# A minibinder for urease accessory protein UreE from Paenibacillus

Here is our target: MIIEQVVTHVDQLSGEELKKRHIEKVYLESSDLVKRIQRVTTDHGKELGIRLKEAKDLVAGDILYMDDHNLIMIDVVPDDLLVIRPRTLQEMGDIAHKLGNRHLPAQFEGDAMLIQYDYLVEELLQEQGIPFSREKKQVKRAFRHIGHSHG

And here is the binder we start from: GDDDWLASDELDSVSPVTSFEADPDGNVVVLQARSERSGREYRFVFVQDGEAITVFVYDADGRVLRERRFPSLASVRPVLRFILNAERVRDV

Co-folded model of the target and the binder:
């Protein structure tokens, strides 16, 4: 089976639409969400080819296939993250400078800045006393490095 | 959307963040960033007054390109997203 486009997203389906269907999942590392061409295997052992025509990243909850009884959905393997919660403008500026200077991409969730685990950043956060935690957590979207987009 | 304020032909992609300055009381933070594409430099000045934060964006000649007041530290996320991931704003 070759998937050439995402059909819809799980957020567009009602609970009843989900409950009436058997759900197969494709578990991807977050770094694989940017791959438009890849071979994947569902959690039921079904092999798929992904060959997207659009230059758009996959996201967690994307539905690759759906019929009346079945759907195949993207899920994301939890990442090892630093979850950073600056308390002040100065703490925010300090960490933004260090991340930006090192070209480390960040995501934002609520009051938290999320990056993939980096031991040097962890050391800096500890030295500066900036509140953070290390968590295994799913992200919805890939982390993208600054300067790699040449669309 | 909230990111519309930053989307502009006048603001090139910004990265990396080349300097950081803060006043002793932490009420003013300056981040300087450079566009990899054009080499242009921008200065992002964050001024906190109570819970509110006003962000000024200056070009290298000191012209104010943007000014916006945000109600809280958490609400400046679009500016941080722009500074850290600037090329994505233009690519979407």
């Amino acid at each position: 089976m070759i998937i050439e486009q995402v059909v819809t997203h799980v957020d567009q389906l009602s609970g009843e639409e989900l409950k009436k269907r058997h759900i197969e999942k494709v578990y991807l590392e977050s770094s694989d969400l940017v791959k438009r061409i890849q071979r994947v295997t569902t959690d039921h052992g079904k092999e798929l080819g992904i060959r997207l025509k659009e230059a758009k990243d996959l996201v967690a909850g994307d539905i690759l296939y759906m019929d009346d009884h079945n759907l195949i959905m993207i899920d994301v393997v939890p990442d090892d993250l630093l979850v950073i919660r600056p308390r002040t403008l100065q703490e925010m500026g300090d960490i933004a400078h260090k991340l930006g200077n090192r070209h480390l991409p960040a995501q934002f969730e609520g009051d938290a800045m999320l990056i993939q685990y980096d031991y040097l950043v962890e050391e800096l956060l500890q030295e500066q006393g900036i509140p953070f935690s290390r968590e295994k957590k799913q992200v919805k979207r890939a982390f993208r490095h600054i300067g790699h987009s040449h669309g | 959307g909230d990111d519309d304020w930053l989307a502009s032909d006048e603001l090139d992609s910004v990265s990396p963040v080349t300097s950081f300055e803060a006043d002793p009381d932490g009420n003013v933070v300056v981040l300087q960033a450079r566009s990899e594409r054009s080499g242009r430099e921008y200065r992002f000045v964050f001024v906190q007054d109570g819970e509110a934060i006003t962000v000024f964006v200056y070009d290298a000649d000191g012209r104010v390109l943007r000014e916006r007041r945000f109600p809280s530290l958490a609400s400046v996320r679009p500016v941080l997203r722009f500074i850290l991931n600037a090329e994505r704003v233009r690519d979407v």

Plausible as they may look, all the structures and binding effects that follow are computed, not measured.

## The first strand and the helix

We begin by changing the binder's valine 17 to threonine, and predicted binding stays about level. Val17, in the first strand, rests against the target's His97 and Gly100. Threonine gives up Gly100 but adds a hydrogen bond to the backbone of His97, apparently an even trade. The starting design remains our incumbent, the best so far.

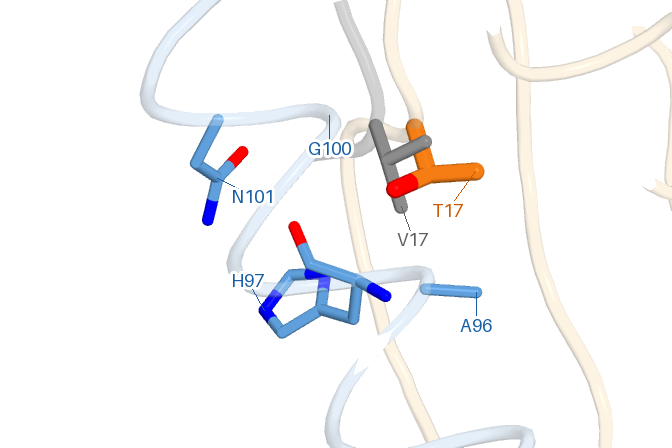
Valine 17 to threonine near target His97 and Gly100, with the old side chain gray, the new one orange and target residues blue. Each close-up shows one of several predicted models, with close polar atoms joined by dashes; some don't hold up in repeat predictions, and the text doesn't count them.

Next we take glutamine 32 to leucine and arginine 77 to tryptophan, which on this prediction would make binding stronger. Position 32 has no lasting contact either way. In the binder's helix, Arg77 meets the target's Phe108 and Gly110. Tryptophan keeps Phe108 and a hydrogen bond to the Gly110 backbone, and also reaches Pro86, Met92, Asp111 and Met113. Its broad ring probably suits this largely nonpolar patch, though we cannot separate the substitutions. Both enter the incumbent.

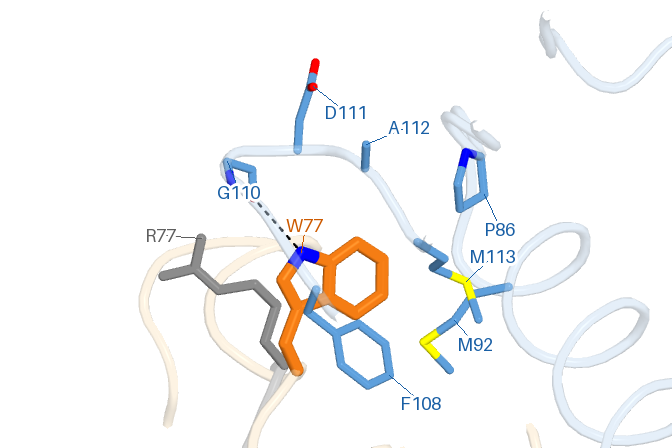
Arginine 77 to tryptophan among target Pro86, Met92, Phe108, Gly110 and Met113.

The variant with serine 19 to glutamine and glutamate 87 to serine loses predicted affinity. Either residue at 19 only grazes the target's His97. Loop position 87 exchanges contact with target Ile146 for a backbone hydrogen bond to His145. Elsewhere, binder Ile53 and Leu80 let go of target Leu89 and Met113 respectively, which may outweigh the gains.

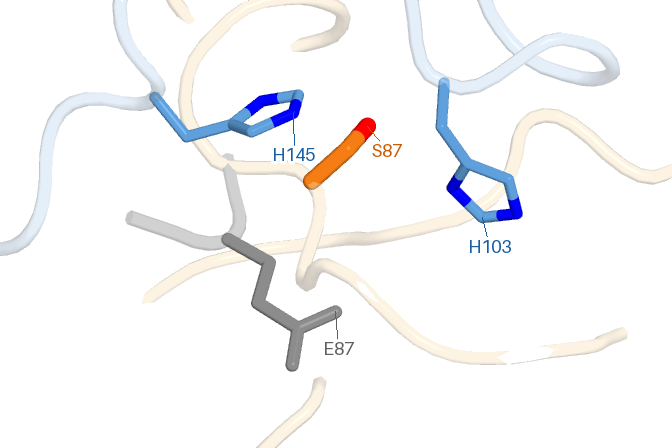
Glutamate 87 to serine near target His103 and His145, with the old binder laid onto the new pose.

## The helix and the loop beyond it

Now consider leucine 80 to tyrosine with leucine 84 to isoleucine: the computed verdict on binding is strongly unfavorable. Leu80 nestles among the target's Met92, Phe108 and Met113. Tyrosine leaves the latter two, meets Ala96 and hydrogen-bonds to the Gly93 backbone. Ile84 keeps target Ala96 and Leu99 and adds Met113. Notice that binder Phe46 loses target Met92, suggesting that the larger ring disturbs its neighbors.

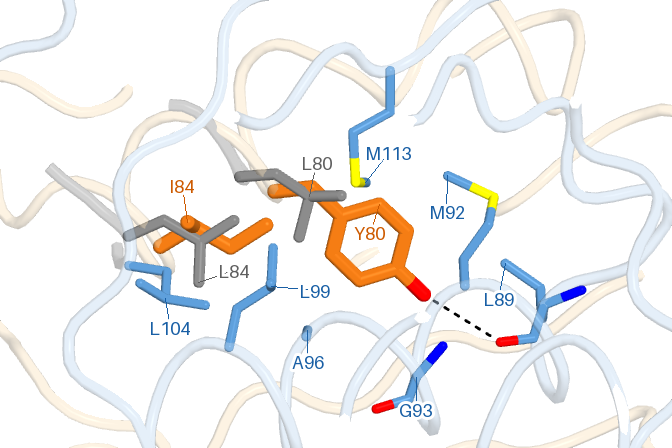
Leucine 80 to tyrosine and leucine 84 to isoleucine beside target Met92, Gly93, Ala96, Leu99 and Met113.

For alanine 86 to glycine, the modelled outcome is improved engagement. Alanine makes no stable contact, and glycine merely brushes target Ile146. But look next door: binder Leu84 gains a backbone hydrogen bond to target His145, and binder Asn85 pairs its backbone with that of Ile146. Glycine's flexibility plausibly lets this stretch settle against the target. We carry Gly86 forward.

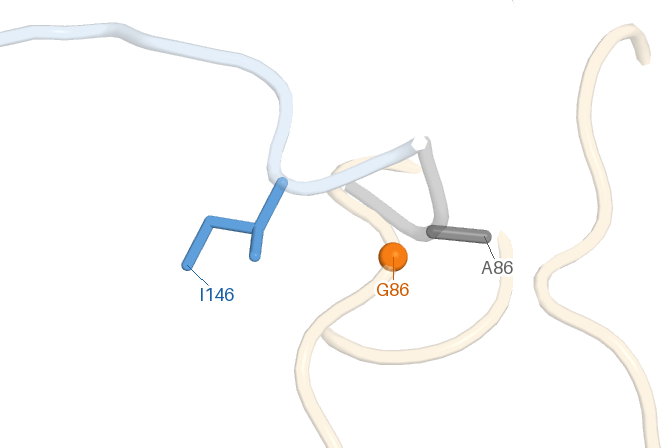
Alanine 86 to glycine beside target Ile146.

## The strands and the end of the helix

Given leucine 31 to arginine and asparagine 85 to lysine, predicted binding drops sharply. Leu31 lay against target Gly93, while Asn85 touched target Pro105 and hydrogen-bonded to the backbones of Ala106 and Ile146. This variant cannot be placed reliably, so we have no new contacts to read. Either long, charged side chain could be hard to accommodate.

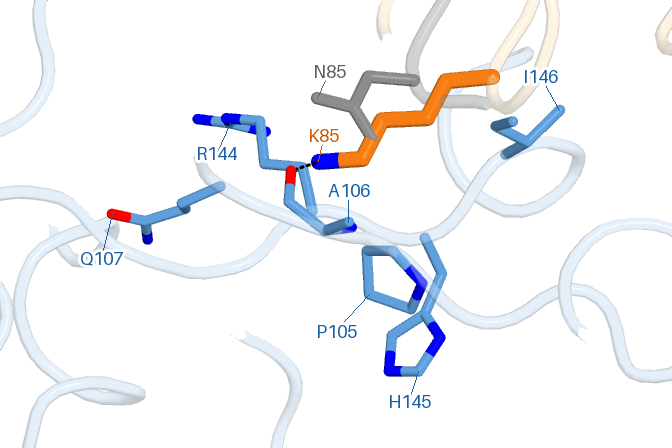
Asparagine 85 to lysine with target Pro105, Ala106 and Ile146.

Changing serine 15 to leucine and valine 28 to phenylalanine would, as modelled, weaken binding. Ser15 skims the target's His103 and His145, whereas leucine finds no steady partner. Position 28 stays at the fringe of target Leu89. The added nonpolar bulk seems to buy nothing, but these contacts do not really explain the loss.

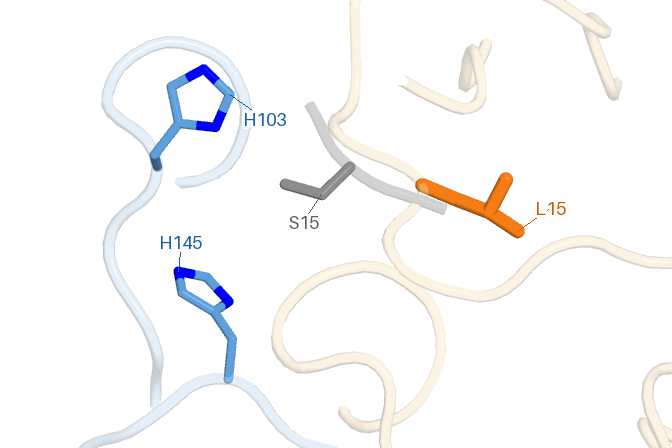
Serine 15 to leucine near target His103 and His145.

The variant carrying proline 16 to glutamate and asparagine 85 to serine loses a great deal of predicted affinity. Position 16 still touches target His103, and the first strand even gains backbone hydrogen bonds. Ser85, however, loses target Pro105 and the hydrogen bonds to Ala106 and Ile146. Serine may be too short to hold that network together, although the glutamate could share the blame.

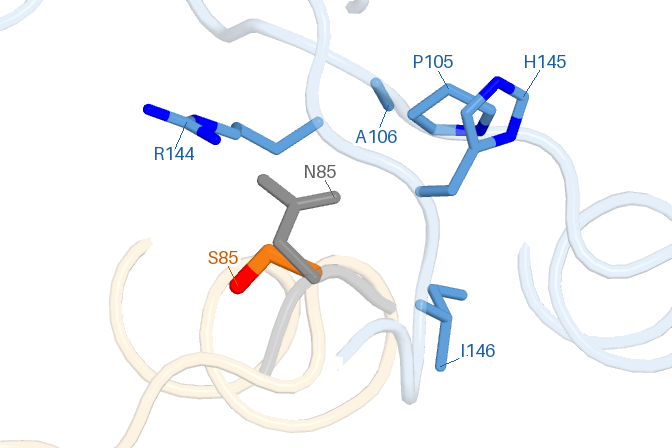
Asparagine 85 to serine with target Pro105, Ala106, His145 and Ile146.

## The middle of the helix

When we evaluate glutamate 36 to glutamine with leucine 80 to tyrosine, the prediction is strongly unfavorable. Loop position 36 goes from no stable contact to a faint one with target Ile146. Tyr80 again abandons the target's Phe108 and Met113 for Ala96, and binder Phe46 again loses target Met92. That repetition casts suspicion on the tyrosine.

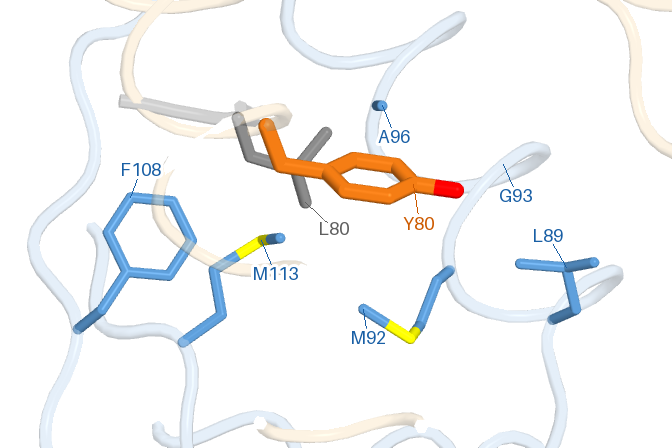
Leucine 80 to tyrosine among target Met92, Ala96, Phe108 and Met113.

What about leucine 80 to phenylalanine alone? The computed result is a large loss of engagement. The ring contacts target Leu89, Met92 and Ala96, leaving Phe108 and Met113, while binder Phe46 and Ile53 both lose contacts. Here we have no hydroxyl and no second substitution to blame, so we infer that an aromatic ring fits this space poorly. Leu80 stays.

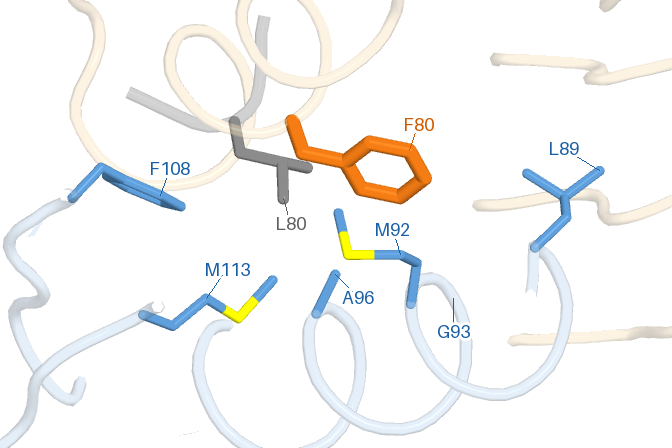
Leucine 80 to phenylalanine among target Leu89, Met92, Ala96, Phe108 and Met113.

## The first strand along the target's helix

With threonine 18 to aspartate and serine 19 to isoleucine, expected binding falls steeply. Both original residues lightly touch target His97, as does Asp18, while Ile19 sits against the target's Gly93 and His97. Yet the binder shifts, and its Pro16 and Val17 lose their hold on target His103, His97 and Gly100. The local gain seems to cost the strand its alignment.

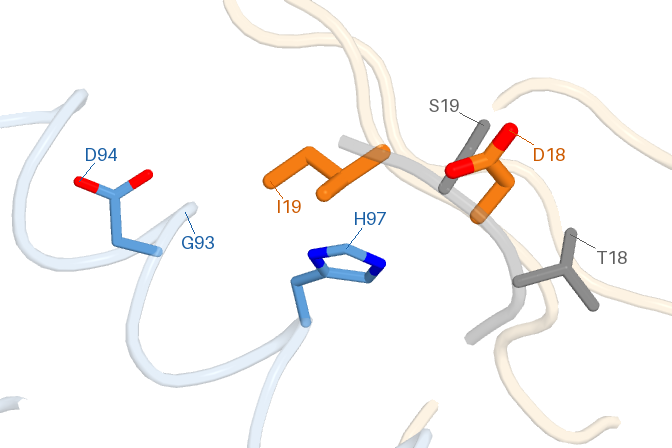
Threonine 18 to aspartate and serine 19 to isoleucine beside target Gly93, Asp94 and His97.

Proline 16 to threonine with phenylalanine 20 to valine would, by this prediction, strengthen binding. Where proline leaned on target His103, threonine hydrogen-bonds to it. Val20 keeps the target's Gly93 and His97 but drops Asp94. Binder Val17 also gains backbone hydrogen bonds to target Gly100 and Asn101, as it did when glutamate replaced Pro16. Removing proline may free the strand, though the smaller valine could help too. Both substitutions join the incumbent.

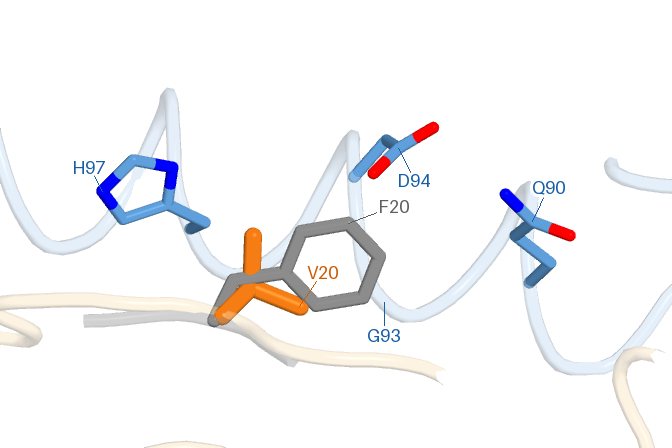
Phenylalanine 20 to valine beside target Gln90, Gly93, Asp94 and His97.

## The helix's contact face

The variant with tryptophan 77 to methionine and arginine 81 to phenylalanine loses much of its predicted affinity. Met77 covers tryptophan's patch but lacks the hydrogen bond to target Gly110. Arg81 touched target Phe108, and phenylalanine adds Ala96, Leu99 and Ala106. Meanwhile the binder moves, and its Val17 leaves target His97 and Gly100. Perhaps the helix gains contact at the strand's expense.

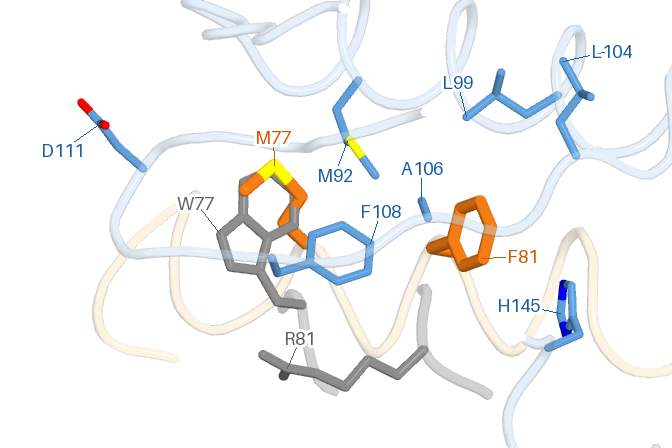
Tryptophan 77 to methionine and arginine 81 to phenylalanine near target Met92, Leu99, Ala106 and Phe108.

For leucine 84 to tryptophan, the computed call on binding is strongly unfavorable. Leucine touches target Leu99; tryptophan also reaches Ala96, Gly100, Pro105 and Ile146 and hydrogen-bonds to the Leu104 backbone. But binder Val17 loses its hydrogen bonds to target Gly100 and Asn101. The ring appears to compete with the binder's own strand for space.

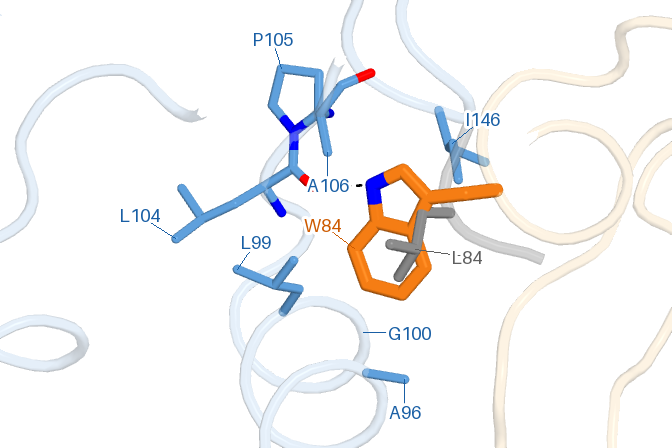
Leucine 84 to tryptophan among target Ala96, Leu99, Gly100, Leu104 and Pro105.

Returning valine 20 to phenylalanine and tryptophan 77 to arginine brings a predicted loss of engagement. Phe20 regains target Asp94. Arg77 keeps target Phe108 and the Gly110 hydrogen bond but surrenders Pro86, Asp111 and Met113. This fits a benefit from tryptophan's ring, without isolating it. The incumbent stands.

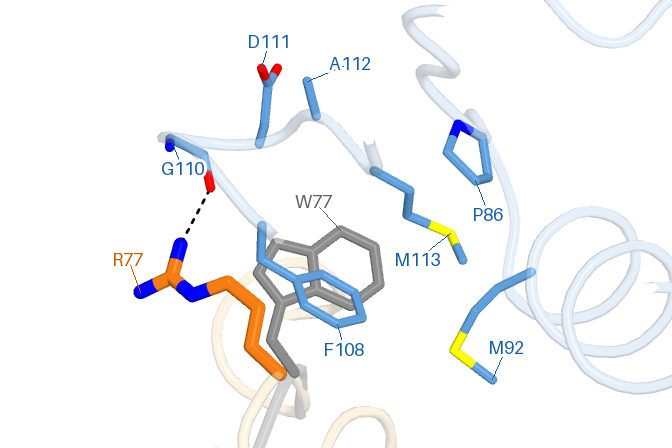
Tryptophan 77 to arginine among target Pro86, Phe108, Gly110, Asp111 and Met113.

## The whole interface

Our best design combines proline 16 to threonine, phenylalanine 20 to valine, glutamine 32 to leucine, arginine 77 to tryptophan and alanine 86 to glycine. It is predicted to bind far better than the start, with a confidently modelled interface.

Here is its sequence: GDDDWLASDELDSVSTVTSVEADPDGNVVVLLARSERSGREYRFVFVQDGEAITVFVYDADGRVLRERRFPSLASVWPVLRFILNGERVRDV

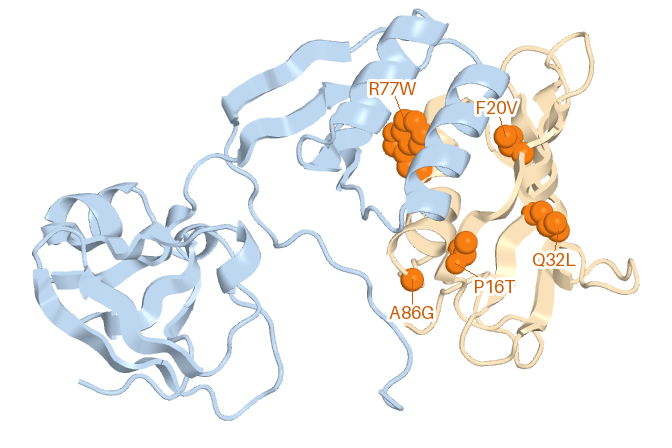
The final complex, with the target pale blue, the binder pale orange and side chains that differ from the start as orange spheres.

So what does UreE want? On the binder's helix, the predictions favor tryptophan at 77 and leucines at 80 and 84, facing the target's nonpolar Met92, Leu99, Phe108 and Met113. They favor a hydrogen-bonding asparagine at 85, followed by a flexible glycine. Binder Val29, Phe46, Ile53 and Leu73 surround target Leu89, though we never vary them.

On the first strand, they favor threonine at 16 together with valine at 20, and the backbone of Val17 bonded to target Gly100 and Asn101. They argue against aromatic rings at 80, tryptophan at 84 and, less certainly, replacing Asn85. Above all, they favor keeping strand and helix seated together over adding contacts that dislodge either one.